Q: The target is an acyltransferase from Alphaproteobacteria: MLATYGGAIRIEDHVSVNPYSVLYGHGGLDVGEGTRIAAHVVVVPANHGIEPDAPIRVQPMITRGIRIGADVWIGAGVRILDGAEIVPGCVLAAGAVVLPSLRTEPMGIYGGVPARRIGSRIKPEEAP

The starting minibinder is: GRVELKSPGPHFALVAHNFEVGEGAKKELQLQLEITQEHYEEFESIMDVLFHDFDEELFQRRFEAFHDRTYEEYERRLAAQ

Folding the sequences together gives this model.
Amino acid sequence: MLATYGGAIRIEDHVSVNPYSVLYGHGGLDVGEGTRIAAHVVVVPANHGIEPDAPIRVQPMITRGIRIGADVWIGAGVRILDGAEIVPGCVLAAGAVVLPSLRTEPMGIYGGVPARRIGSRIKPEEAP
Amino acid sequence: GRVELKSPGPHFALVAHNFEVGEGAKKELQLQLEITQEHYEEFESIMDVLFHDFDEELFQRRFEAFHDRTYEEYERRLAAQ
């Protein structure tokens, strides 16, 4: 079993968090400078094991951690699950569910359940 | 000004009031973490409404009440220091 005991929540300067948000810290959580977290966001850096040969409640917690970069806008009601990595400059649209399989790119805009790329902060005529 | 919070035990959750990280934020967040820890059984039962019952409306009502009560307690402790 690999659980991160003594996990930490690290929040850089100028990060804002609106009310009714829950930040769990089990596997560690990093939030980069200036990131804006809207209301009713839940960030869960932990999972249960789901092996078929035992009840879930007795399976050890799996903790990979969550890393959120600088200058990210996390919309209201977003759920961010263990193992997610959100690179700098991203926008997570309201209500999105972010899985660890999401590969983010700087300045990308992601939405939906599960979250997928829906745009970019970079204008199309400026991209290669 | 960055803030680092470490787990006070096997349960580690920060219930956010409205905040922005800057001067004095660590003391504020540490106190909020302590208050949630003191009420963790109630907090966990409320999160179960969301995660196990999937009842967003009931969760919102109970969590908002919990959040507001713990905020009042936080304010009282700050005033008494």

All structures and binding effects here are computed, not measured.

What happens in round 1, with binder edits Phe12 to Pro and Asn18 to Gly?

A: Predicted affinity rises, and both loop edits are kept. Pro12 retains the backbone hydrogen bond to target Gly25, trading contact with target Gly7, Ala8 and Ile9 for His26. Gly18 largely releases target Pro19, while binder His67 gains a hydrogen bond to target Tyr20's backbone. Rigid proline and flexible glycine may suit these loops, but their effects cannot be separated.

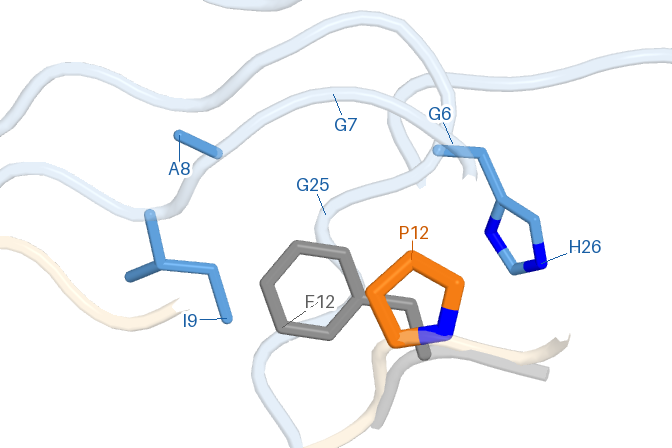
Phe12 to Pro, old side chain gray and new orange, with target residues including Gly25 and His26 in blue. In every panel, a dashed line is a polar contact in that particular model; the text follows the consensus of the predictions, so the two can differ.

Q: What about Glu4 to Val and Lys6 to Glu in round 2?

A: Predicted binding is far weaker. Valine cannot keep the first strand's salt bridge to target Arg10, and the charge beside target Ala8 reverses. No reliable bound structure emerges, so the cause is uncertain.

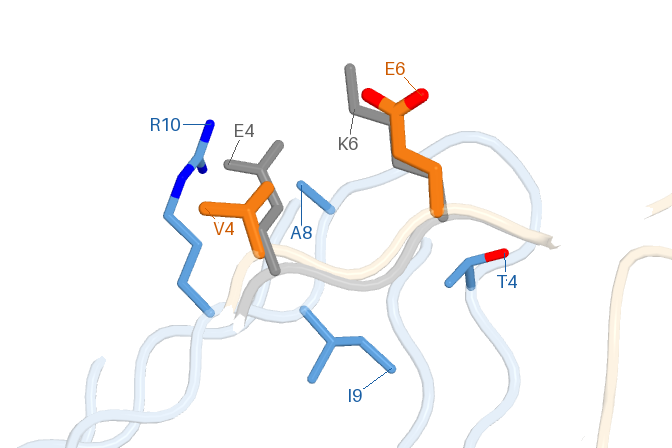
Glu4 to Val and Lys6 to Glu, with target Ala8 and Arg10.

Q: And round 3, with Glu4 to Lys, Pro8 to Arg and Gly9 to Glu?

A: These are expected to reduce affinity sharply. The new contacts are unknown, but Lys4 could repel target Arg10, and replacing proline and glycine could reshape a loop that skims target Tyr5.

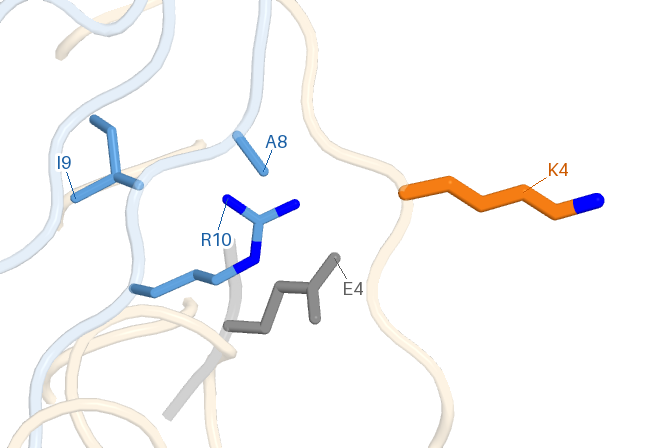
Glu4 to Lys, with target Ala8, Ile9 and Arg10.

Q: How do Pro10 to Ala and Glu64 to Asn fare in round 4?

A: Predicted affinity falls steeply, leaving the binder's placement unclear. Pro10 only grazes target Thr4 through Gly6 but may stiffen its loop. Glu64, in the second helix, rests against target Tyr20 and His40, which shorter asparagine might not reach.

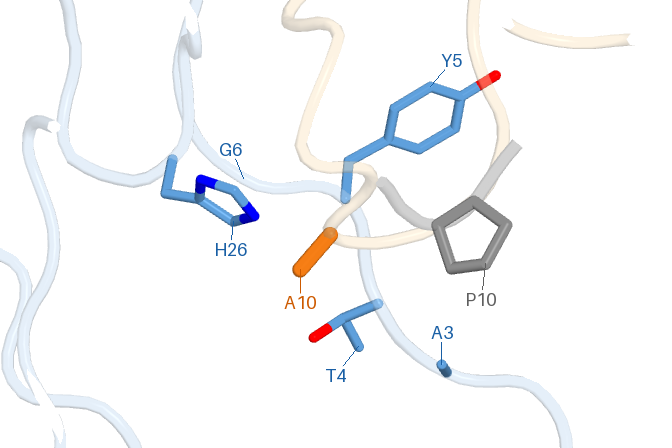
Pro10 to Ala, with target Thr4, Tyr5 and Gly6.

Q: Round 5 brings Ala16 to Val, Phe59 to Tyr and Glu64 to Tyr. What follows?

A: This is expected to be a weaker binder. Val16 keeps the second strand's backbone bonds and adds contact with target Leu23. Tyr59 stays peripheral, and Tyr64 still meets target Tyr20 and His40. The contacts do not explain the loss.

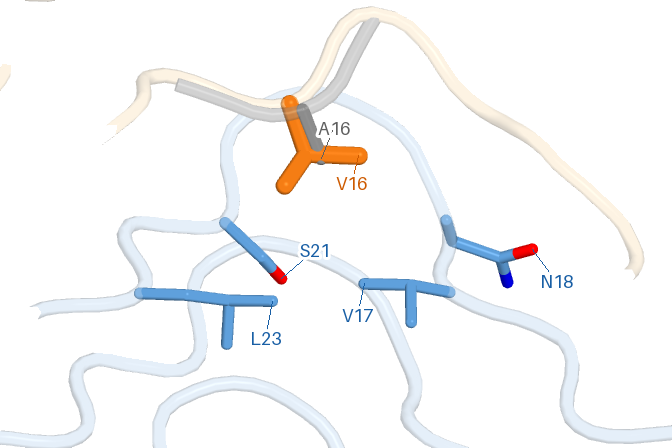
Ala16 to Val, with target Val17, Ser21 and Leu23.

Q: What comes of Pro10 to Leu, His17 to Phe and Glu56 to Tyr in round 6?

A: The design is predicted to bind much more weakly, with no dependable placement. Both original loop residues make little contact, but neutral tyrosine cannot reproduce the salt bridge from Glu56, in the second helix, to target Arg79. That may contribute.

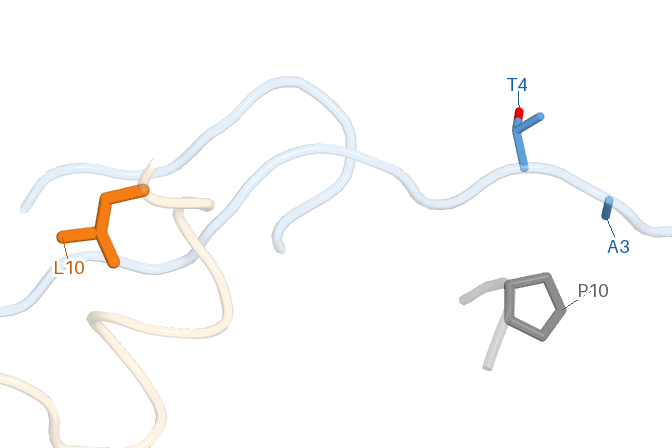
Pro10 to Leu, with target Ala3 and Thr4.

Q: And Phe19 to His with Glu64 to Asn, in round 7?

A: Predicted affinity falls sharply. Phe19, on the third strand, lies against target Ile11 and Val17, a greasy patch that polar histidine probably suits less well. However, the new contacts are uncertain, and Asn64 also features in round 4's loss.

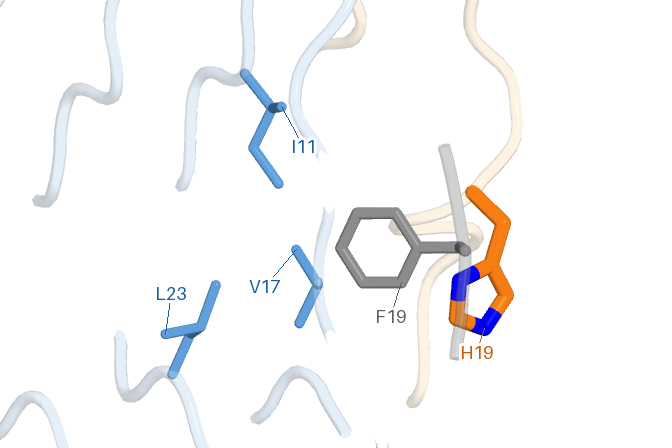
Phe19 to His, with target Ile11, Val17 and Leu23.

Q: What do Lys6 to Met and Pro12 to His do in round 8?

A: They are expected to reduce affinity. Met6 still touches target Ala8, His12 adds a hydrogen bond to target Gly7's backbone, and binder Met47 and Phe51 reach target Val42. These gains leave the result unexplained, though losing proline's rigidity might matter.

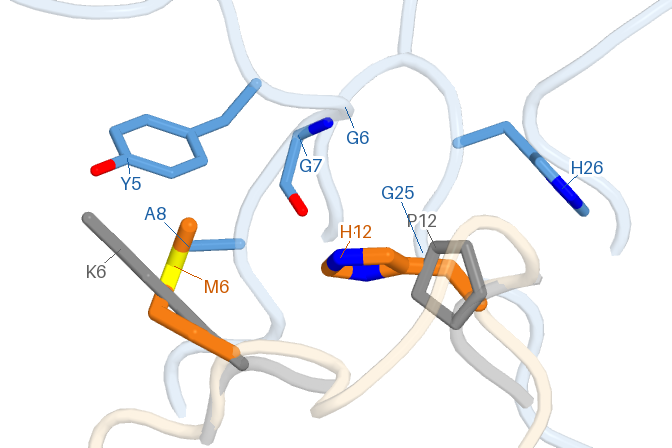
Pro12 to His and Lys6 to Met, with target Gly7, Ala8 and Gly25.

Q: Round 9 has Gly1 to Lys, Arg2 to Met and Gly9 to Ile. What is the result?

A: Predicted binding is much weaker, and the complex is poorly defined. Methionine removes a positive charge near target Arg10 but forfeits Arg2's salt bridge to target Glu12. Both loop glycines have little target contact and may supply flexibility.

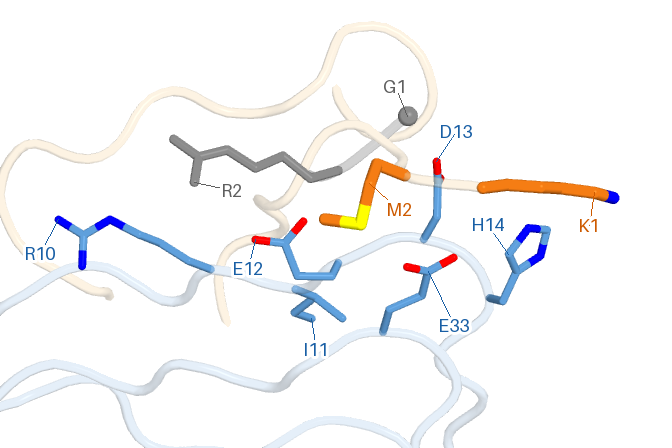
Arg2 to Met and Gly1 to Lys, with target Arg10, Glu12 and Asp13.

Q: How about Val3 to Gln and Ser7 to Leu in round 10?

A: This is expected to be a far weaker binder. Val3 and Ser7 use their backbones to bond with target Ile11 and Tyr5, respectively. Glutamine favors strands less than valine does, a possible cause, but no trustworthy structure is available.

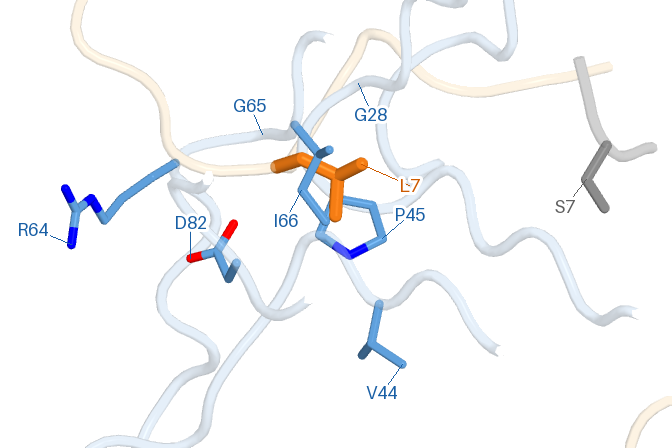
Ser7 to Leu, with target Val44, Pro45 and Arg64.

Q: And round 11, with Lys6 to Glu and Gly18 to Asp?

A: Predicted affinity falls a long way, with the new contacts unresolved. Lys6 leans on target Ala8, while Gly18 brushes target Val17 through Pro19. Its loop may need a backbone shape that aspartate adopts less readily.

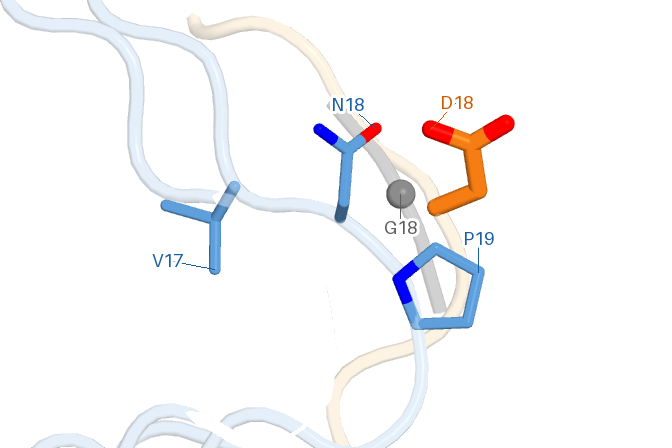
Gly18 to Asp, with target Val17, Asn18 and Pro19.

Q: What follows Ala13 to Leu, Phe43 to Gly and Phe63 to Arg in round 12?

A: They are expected to reduce affinity greatly, and no credible complex forms. Ala13 touches target Tyr24, and the two helix phenylalanines together cover target Tyr20, Val22 and Tyr24. On this hydrophobic surface, leucine may crowd, glycine may leave a hole and arginine may bury a charge.

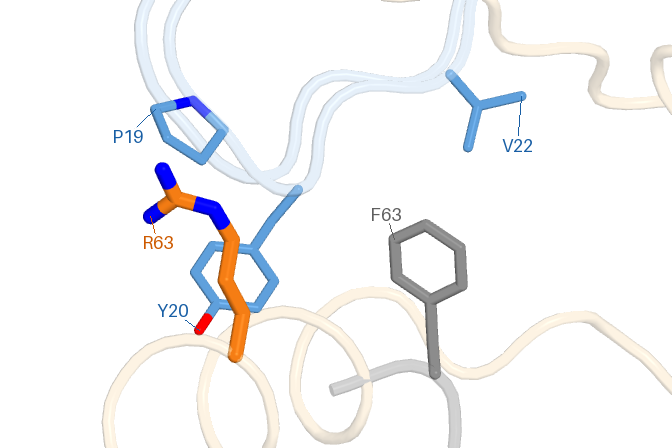
Phe63 to Arg, with target Tyr20 and Val22.

Q: Round 13 combines Glu4 to Thr, His17 to Asp and Phe51 to Leu. How does it do?

A: It is predicted to bind far more weakly. The salt bridge to target Arg10 becomes impossible, a charge appears near target Pro19, and the first helix loses a ring against target Val44. With the structure uncertain, none can be singled out.

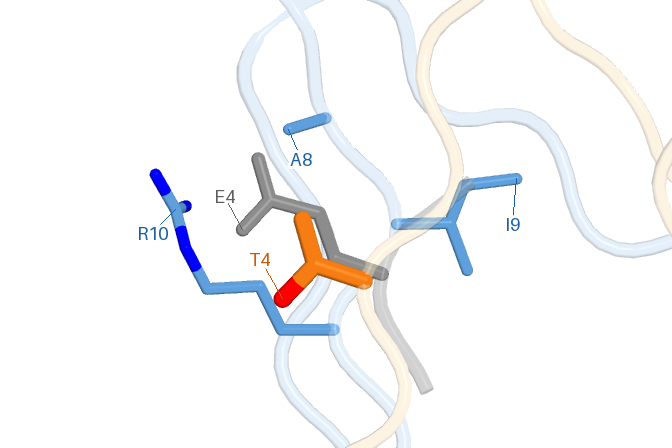
Glu4 to Thr, with target Ala8, Ile9 and Arg10.

Q: What about Glu4 to Val, Lys6 to Glu and Leu33 to Phe in round 14?

A: Predicted binding is stronger than for the round 1 design, so all three join the running best. Val4 lies against target Arg10 without a salt bridge, and Glu6 retains contact with target Ala8. Binder Leu5 and Pro12 gain packing against target Ile9, and binder His11 against target His26.

Only Phe33 separates this design from round 2's, so it makes the difference in this combination. It sits in the first helix without steady target contact, suggesting that the larger ring supports the binder's own fold.

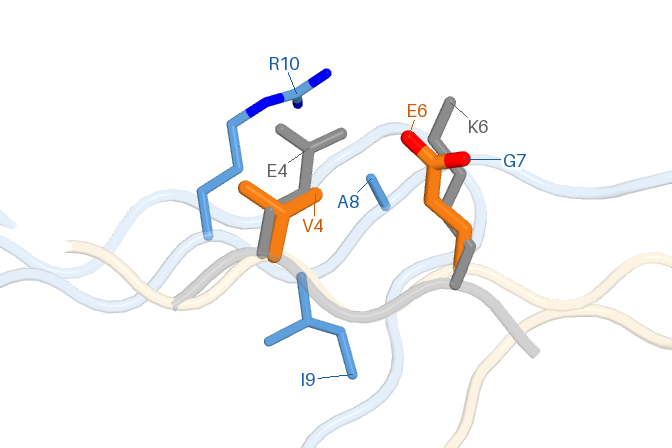
Glu4 to Val and Lys6 to Glu, with target Ala8, Ile9 and Arg10.

Q: And His11 to Phe, Leu29 to Met and Asp68 to Ala in round 15?

A: Predicted affinity falls. In its loop, Phe11 adds contact with target Tyr5 and Met61, while Met29 settles against target Ile11. But Ala68 loses the hydrogen bond to target Tyr20, and binder Glu64 and Phe51 release target Tyr20 and Val44, respectively. These helix losses may outweigh the gains.

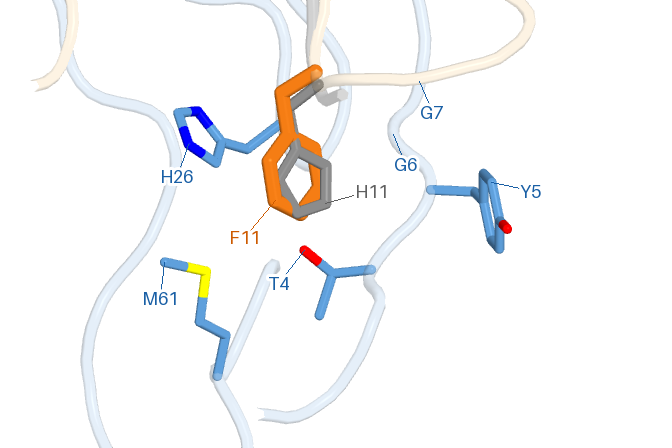
His11 to Phe, with target Tyr5, His26 and Met61.

Q: What do Gly1 to Ser and His17 to Tyr do in round 16?

A: They are expected to enhance affinity, and both are carried forward. Ser1 keeps the backbone hydrogen bond to target Asp13, and Tyr17, like histidine, only skims target Pro19. The unchanged contacts offer no explanation.

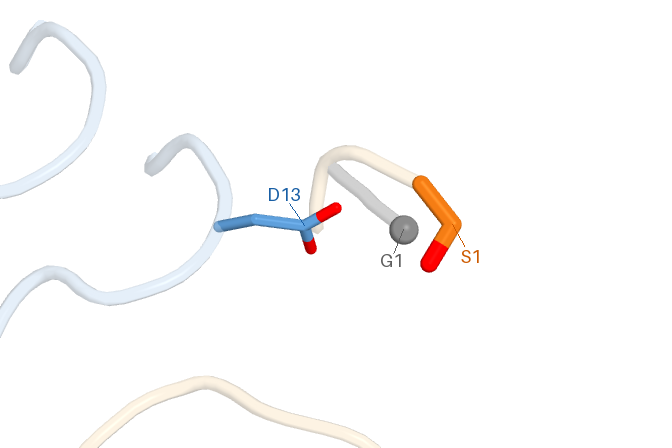
Gly1 to Ser, with target Asp13.

Q: How do Val4 to Glu and Tyr40 to Glu fare in round 17?

A: Predicted binding is far weaker, without a reliable placement. Glu4 replaces the valine against target Arg10, yet earlier designs accommodate it. Tyr40 hardly reaches target Tyr24 but may support the first helix's packing. Neither edit is isolated.

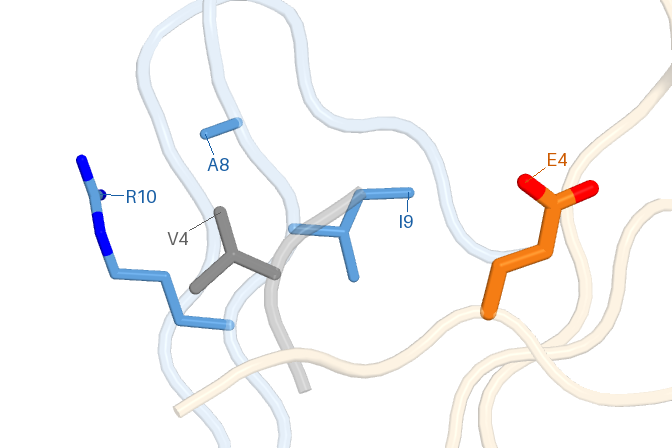
Val4 to Glu, with target Ala8, Ile9 and Arg10.

Q: Which design is best overall?

A: The round 16 design, predicted to bind far more tightly than the start, carries Ser1, Val4, Glu6, Pro12, Tyr17, Gly18 and Phe33: SRVVLESPGPHPALVAYGFEVGEGAKKELQLQFEITQEHYEEFESIMDVLFHDFDEELFQRRFEAFHDRTYEEYERRLAAQ

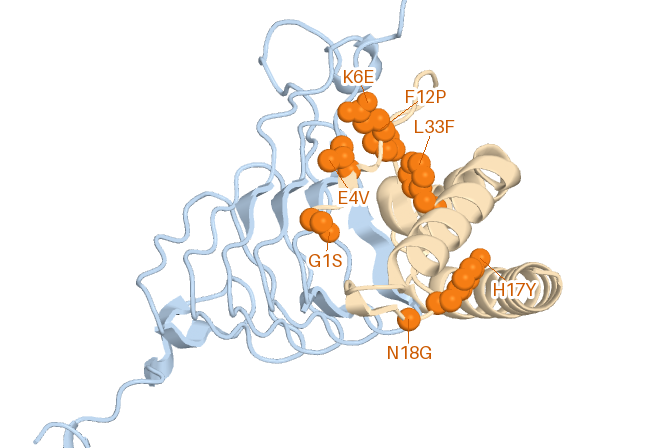
The final complex, target pale blue and binder pale orange, with side chains that differ from the start as orange spheres.

Q: What does this target want from a binder?

A: The predictions favor backbone pairing through binder Val3, Leu5, Leu14, Ala16, Phe19 and Val21, all nonpolar strand residues, with Glu20 forming a salt bridge to target Arg36. From the helices, they favor large hydrophobic side chains at binder 43, 47, 51 and 63 over target Tyr20, Val22, Tyr24 and Val44, plus hydrogen bonds from binder His67 and Asp68 to target Tyr20.

They also favor the binder's Pro12 with Gly18, Ser1 with Tyr17, and Val4 with Glu6 when Phe33 accompanies them. They disfavor combinations that strip interface phenylalanines or replace loop prolines, although grouped edits make individual blame tentative. Extra contacts alone do not ensure higher predicted affinity.